# Reading a minibinder's interface with holo-[acyl-carrier-protein] synthase

Our target is holo-[acyl-carrier-protein] synthase from Bacillota: MKIFVGTDLIEIERIKKSCQSRRFCERVYSEKELTLFSQKKNPYESMAANWAAKESFAKALGTGVEGFALNEVSCLRDEFGCPYLELTGNALLAAENRRLTFAVSLSHIKDIASAVVIAYEKEDKNG

Our starting binder has 64 residues: NKIIQKRLDELTEALEGEDRLFAKVSLEDYFEAKEEEGLDKMSPEEREFYEAAKRLYEEAKKNQ

Predicted starting complex, target first:
Amino acid sequence: MKIFVGTDLIEIERIKKSCQSRRFCERVYSEKELTLFSQKKNPYESMAANWAAKESFAKALGTGVEGFALNEVSCLRDEFGCPYLELTGNALLAAENRRLTFAVSLSHIKDIASAVVIAYEKEDKNG
Amino acid sequence: NKIIQKRLDELTEALEGEDRLFAKVSLEDYFEAKEEEGLDKMSPEEREFYEAAKRLYEEAKKNQ
């Protein structure tokens, strides 16, 4: 099984400054992500972690982002608070064309958020 | 203008390096904001930066 890995670090303050622009936020984050952030008193750690997740996804995919919009890659939280990726549009198409599924992990320390994305082939069933 | 050239040099470095994605998204936001405000409302200095940055952005897209 072939595994691809992407990782990224980002200063939370860079995201905080750029997200003073609503247009920037809407280019980067999906409506589901923006809803998630609106429920937090201090969303910038999560916003920076989600940025790192998108960068990590692009690195793991190996094609960069020229073929899809960043808000087509959502990093959401399940019922247990665990992060997962939801893909739409061209990001989804790119992943499906390569038959990849993704796992993501997020972390932050002080002023820095990080993410790791692992991409691996979907299991085929011949039976 | 040396200030504009410094901004462009920093932008060029960002578009060629590890910060490429952040730089491209930031430029897209900048272009859209200036276009909504009206291109004729920019100072001559900012218009010079805008036009040069647009050329750099388009070159970066071609070089993938």

The site is mostly helical. It offers nonpolar side chains, including the target's I10, I15, F24, W51, V65 and L70, alongside its charged R14, R23, R27, E55 and E66. The binder meets it mainly through its second helix.

Every structure and binding effect here is computed, not measured. Each step mutates the best design so far, the baseline, which changes only when a variant improves on it.

## 1. K24Y

How does K24Y affect binding? Predicted binding suffers badly. In the baseline, this lysine on the binder's second helix forms a salt bridge with the target's E66. Tyrosine has no positive charge to offer, which may explain the loss, but the variant cannot be placed on the target with confidence.

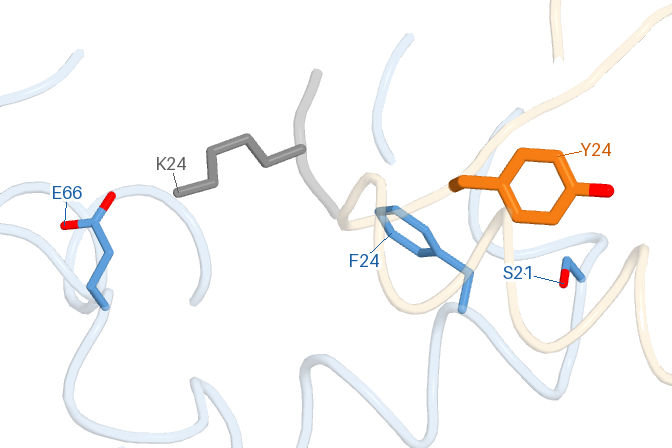
K24Y laid onto the earlier design's pose near the target's S21, F24 and E66, with the old side chain gray, the new one orange and target residues blue. In every panel, a dashed line is a polar contact in that particular model; a bond that most other predictions lack is treated as absent in the text.

## 2. A33M

True or false: the A33M variant binds less tightly than the baseline? False; predicted binding is roughly equal. Alanine only grazes the target's R23, while methionine packs against it. The added contact brings no evident benefit, so alanine stays.

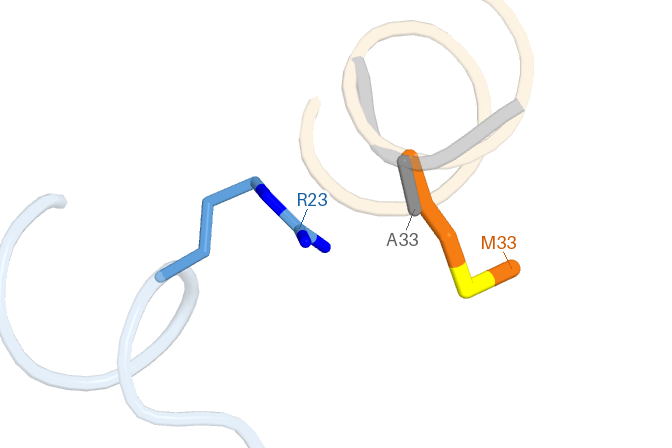
A33M beside the target's R23.

## 3. F22Y

Does F22Y reduce binding? Yes, it is predicted to. The binder's phenylalanine nestles among the target's I10, R14, F24 and W51. Tyrosine adds a hydroxyl, which may be hard to fit or to hydrogen-bond in such nonpolar surroundings, though no reliable pose emerges to check this.

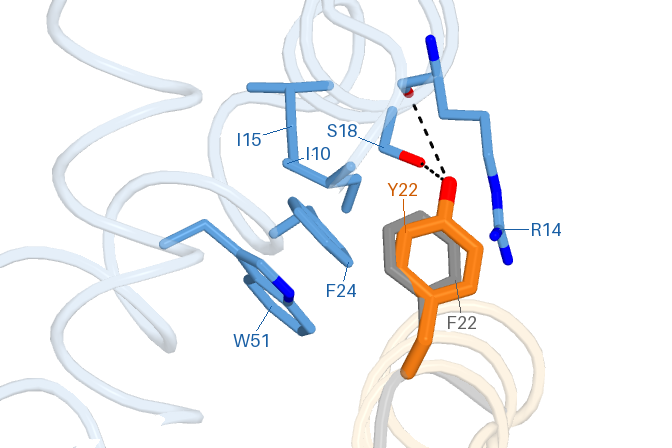
F22Y among the target's I10, R14, F24 and W51.

## 4. E45D

E45D: keep or toss? Either would do, since predicted binding is essentially unaffected. This position lies on the binder's third helix, and neither acid makes lasting contact with the target. The baseline retains glutamate.

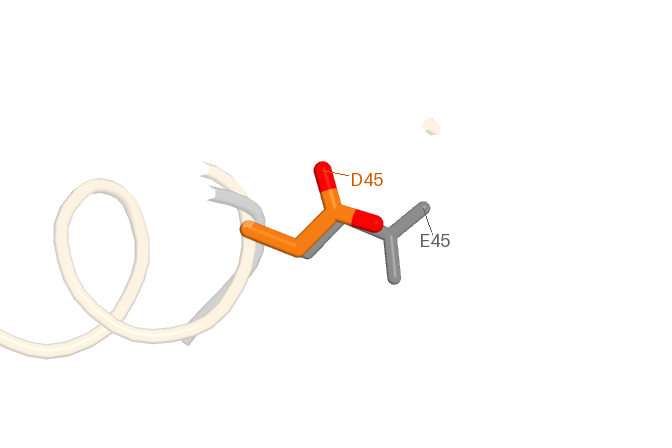
E45D, with no target residue close enough to draw.

## 5. D29A, E32D and A33T

What do D29A, E32D and A33T together do to binding? Predicted binding improves, and all three enter the baseline.

The binder's D29 hydrogen-bonds to the target's S21 and the backbone of its F24, packs on F24 and forms a salt bridge with R23. Alanine gives up the polar bonds and simply rests against R23 and F24. The shorter acid at binder position 32 still packs on R23 and pairs with R27, but loses its salt bridge to R23. The new threonine only brushes the target's S21 and R23.

Perhaps the aspartate at 29 costs more to strip of water than its bonds repay. With three mutations at once, however, we cannot credit any one.

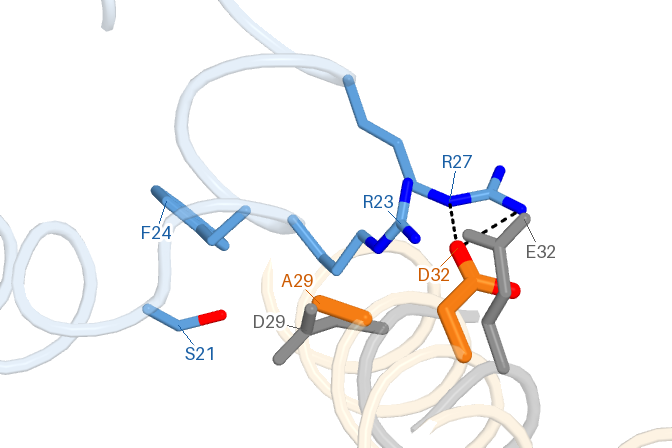
D29A and E32D near the target's S21, R23, F24 and R27.

## 6. E28D

True or false: E28D loosens the binder's hold? False; the prediction is about the same. Both acids pack against the target's R27 and form a salt bridge with it, so either length seems to serve. The binder's terminal Q64 stops packing on the target's E66, at no apparent cost. Glutamate stays.

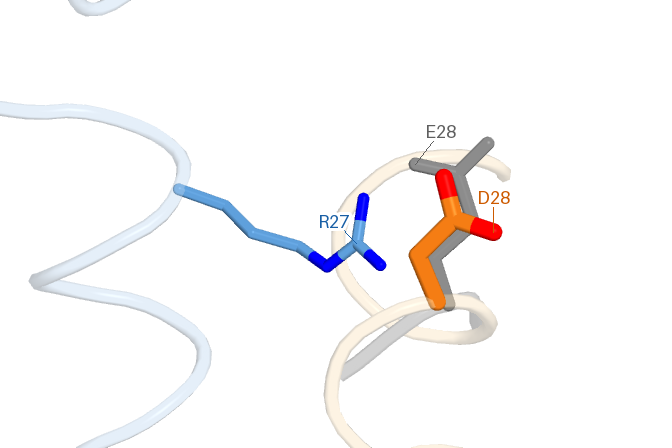
E28D beside the target's R27.

## 7. A29F

Does A29F reduce binding? Yes, sharply, according to the prediction. The binder's alanine already touches the target's R23 and F24, so there is probably no room for an aromatic ring. The variant finds no dependable pose.

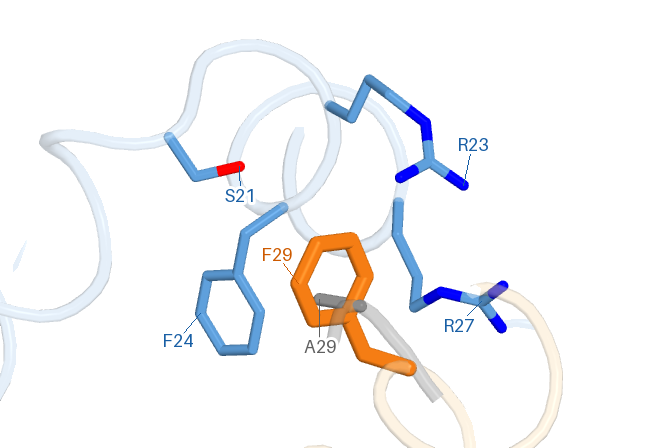
A29F near the target's S21, R23, F24 and R27.

## 8. E36P

E36P: keep or toss? Toss; predicted binding is far worse. Glutamate forms a salt bridge with the target's R23, whereas proline makes no persistent contact. Proline also lacks the backbone NH that helices use for hydrogen bonding, so it may distort this part of the second helix.

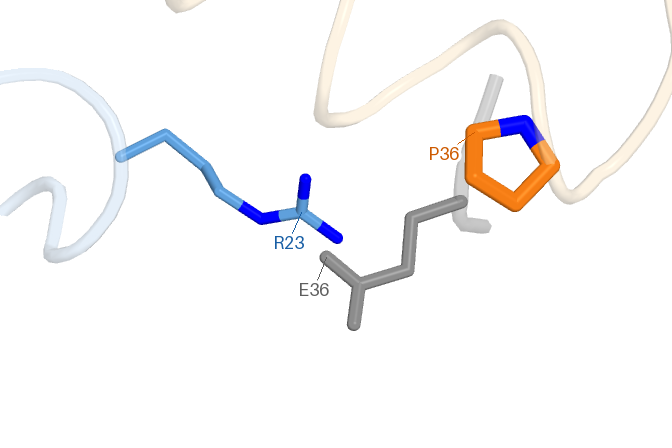
E36P near the target's R23.

## 9. D19N, L21N and E36K

How does binding respond to D19N, L21N and E36K? It is predicted to fall steeply, and the complex becomes uncertain.

D19N neutralises a binder loop residue that pairs with the target's R14. L21N puts a polar amide where leucine packs against the target's W51, E55, V65 and L70. E36K turns the acid facing the target's R23 into a like charge. Each could hurt, and this step cannot separate them.

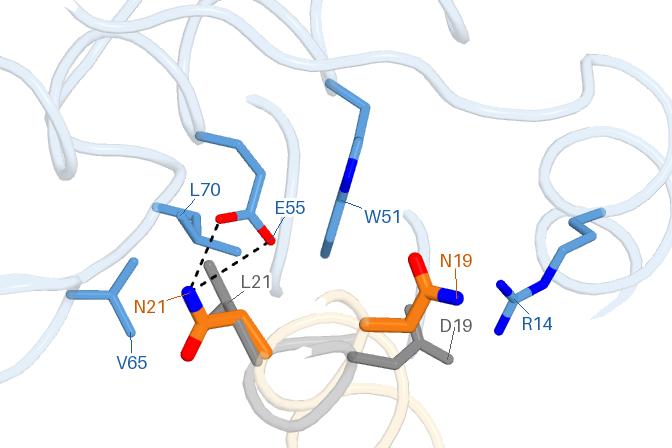
L21N and D19N near the target's R14, W51, E55, V65 and L70.

## 10. F22L

True or false: the F22L variant binds less tightly than the baseline? False; it is predicted to bind more tightly, and becomes the baseline.

Leucine keeps the packing against the target's R14, F24 and W51 but no longer reaches I10. Elsewhere, the binder's D19 now packs on R14, and its Q64 stops packing on the target's E66. Taken with F22Y, this suggests a pocket that suits a nonpolar side chain smaller than an aromatic one.

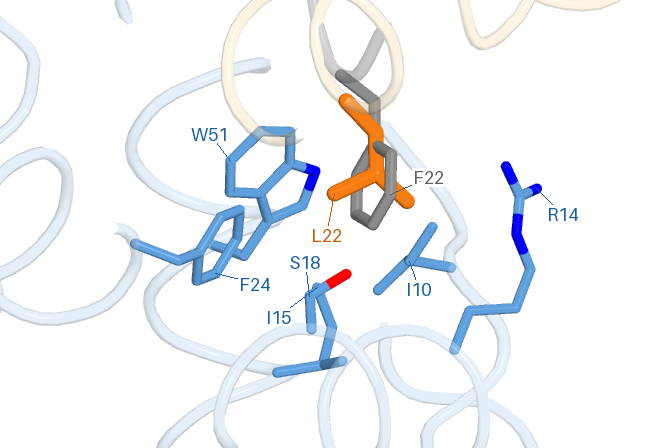
F22L among the target's I10, R14, F24 and W51.

## 11. E36S

Does E36S reduce binding? Yes, computed binding weakens. Serine still hydrogen-bonds to the target's R23, but the salt bridge is gone. Since both serine and proline fall short of glutamate, the negative charge itself probably matters.

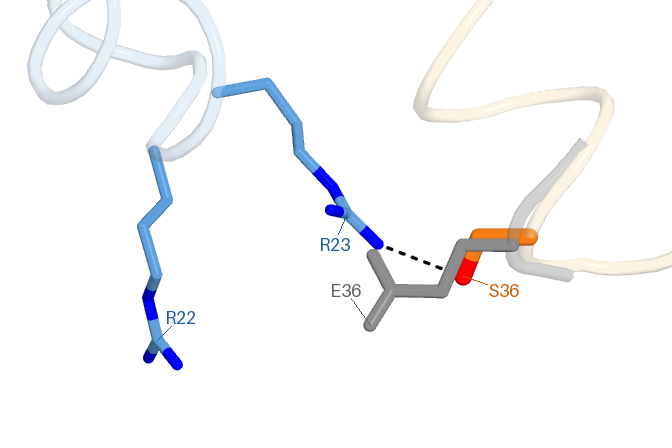
E36S near the target's R22 and R23.

## 12. V25W

V25W: keep or toss? Toss; binding is expected to worsen greatly. The binder's valine sits against the target's F24. Tryptophan loses that contact and lies against the target's R27, V28, A69 and L70 instead. It touches more residues, but seemingly because it cannot fit where valine does.

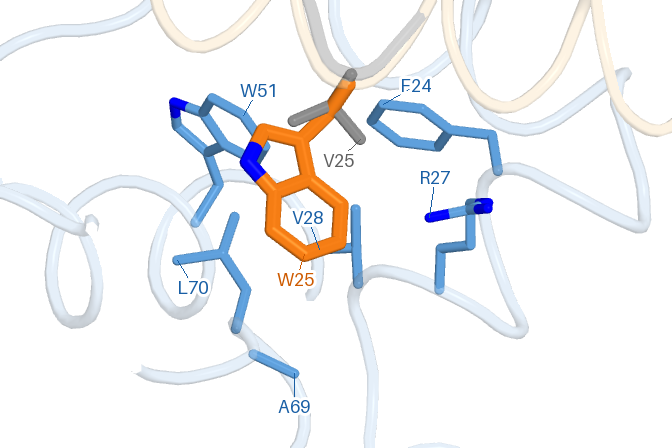
V25W among the target's F24, R27, V28, A69 and L70.

## 13. A29R

What does A29R do to binding? Predicted binding suffers severely, with no trustworthy pose. A long, positive side chain replaces the alanine tucked against the target's R23 and F24. Crowding is a likely cause, as with phenylalanine, and repulsion from the target's R23 and R27 may add to it.

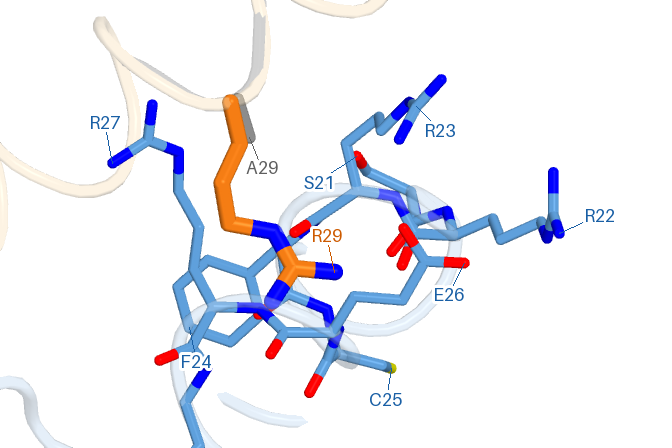
A29R laid onto the earlier design's pose near the target's R23, F24 and R27.

## 14. D19E, A29E and Q64N

True or false: D19E, A29E and Q64N together weaken binding? True; predicted binding is much weaker, and the binder's placement is unresolved.

D19E lengthens the acid paired with the target's R14, and Q64N shortens an amide that hydrogen-bonds to the target's E66. A29E brings bulk and charge against the target's R23 and F24. Earlier steps make A29E a natural suspect, but it is not tested alone.

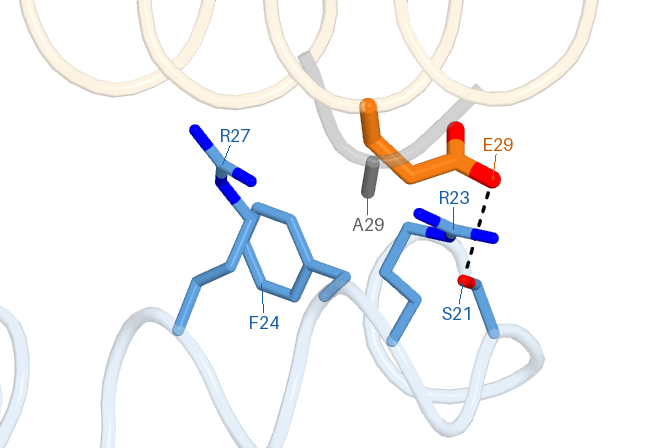
A29E near the target's S21, R23, F24 and R27.

## 15. S26D

Does S26D reduce binding? No, it increases predicted binding, and we carry it forward. The binder's serine scarcely reaches the target's S18 and F24. Aspartate hydrogen-bonds to S18 and packs on F24, while the binder's L22 gains contact with the target's I15. The extra reach plausibly fills a gap, and the site's arginines may welcome the charge.

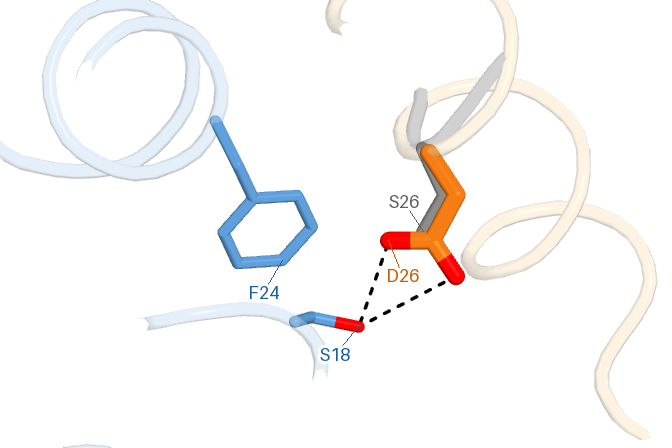
S26D beside the target's S18 and F24.

## 16. V25L

V25L: keep or toss? Toss; modelled binding worsens. Leucine keeps the contact with the target's F24 and adds one with W51, but the binder's neighbouring D26 no longer packs on F24. As with tryptophan, extra bulk seems to disturb the fit, though less severely.

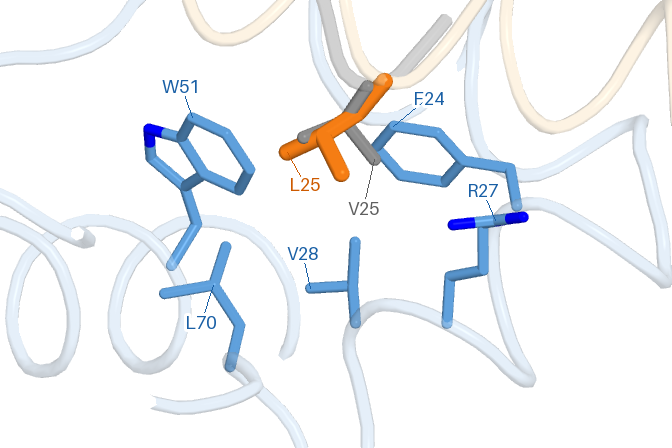
V25L near the target's F24, V28 and W51.

## 17. L21I, D26N and D32F

What is the effect of L21I, D26N and D32F? Predicted binding drops a long way, leaving no convincing pose.

L21I reshapes the side chain lying on the target's W51, E55 and V65. D26N removes the charge from the partner of the target's S18. D32F replaces the acid paired with the target's R27 with a bulky ring. We cannot tell how the blame divides.

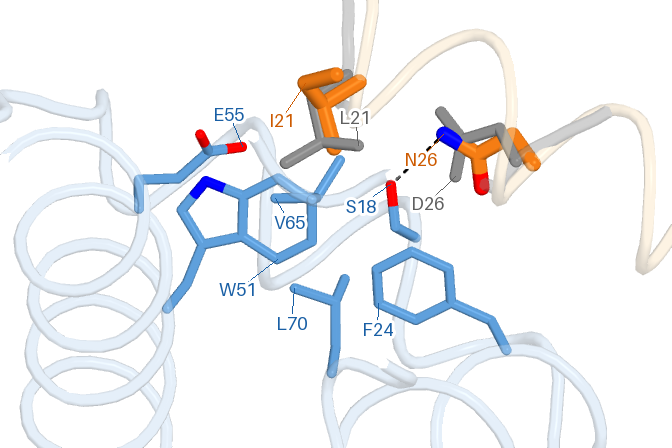
L21I and D26N near the target's S18, F24, W51, E55 and V65.

## 18. A29I

True or false: the A29I variant binds less tightly than the baseline? True, as predicted here. Isoleucine packs on the target's R23 and F24 and also reaches R27, and the binder's T33 gains a hydrogen bond to R23. Yet the binder's D26, E28 and D32 lose their packing on the target's F24, R27 and R23, respectively. The larger side chain appears to prop the helix away.

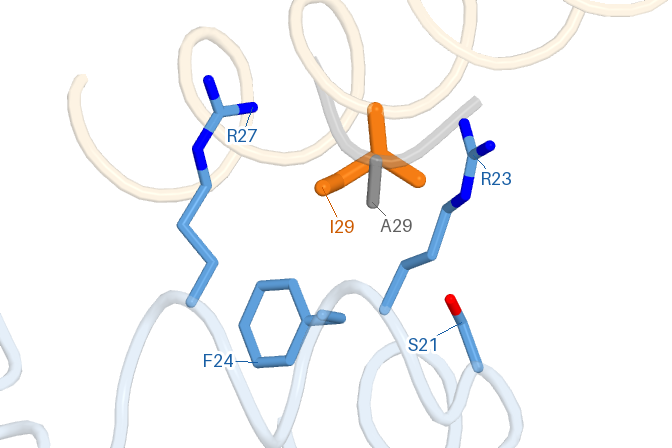
A29I near the target's R23, F24 and R27.

## What does this target want?

The best design comes from step 15 and carries F22L, S26D, D29A, E32D and A33T: NKIIQKRLDELTEALEGEDRLLAKVDLEAYFDTKEEEGLDKMSPEEREFYEAAKRLYEEAKKNQ

Its modelled interface is confident, and its predicted binding is far better than that of the starting design.

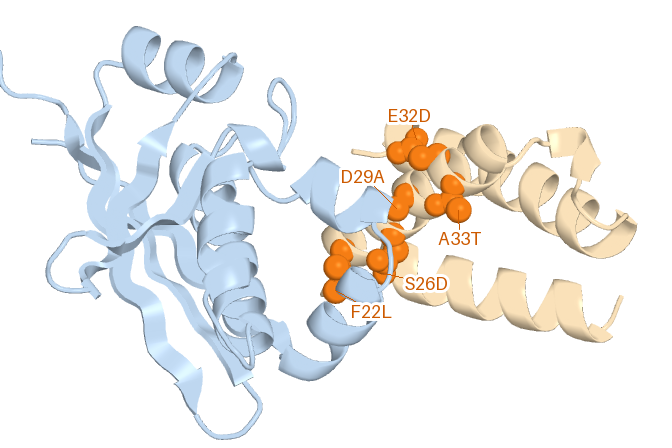
The final complex, with the target pale blue, the binder pale orange and side chains that differ from the start as orange spheres.

The predictions favor modestly sized nonpolar side chains along the binder's second helix. Leucine at 21 covers the target's W51 and V65, although it is never varied alone. Leucine at 22 sits among the target's R14, I15, F24 and W51. Valine at 25 and alanine at 29 rest on the target's F24, and every larger replacement tried there fares worse.

Around that core, the predictions favor acids. The binder's D26 hydrogen-bonds to the target's S18, its E28 and D32 pair with the target's R27, and its E36 pairs with the target's R22 and R23. Aspartate serves about as well at 28, and positions 33 and 45 tolerate the swaps tried.

The changes to avoid are tyrosine at binder position 22, added bulk at 25 or 29, and loss of the acid at 36. Lysine is also favored over tyrosine at 24, although its salt bridge is not among the final contacts. In these predictions, a close fit counts for more than touching additional residues.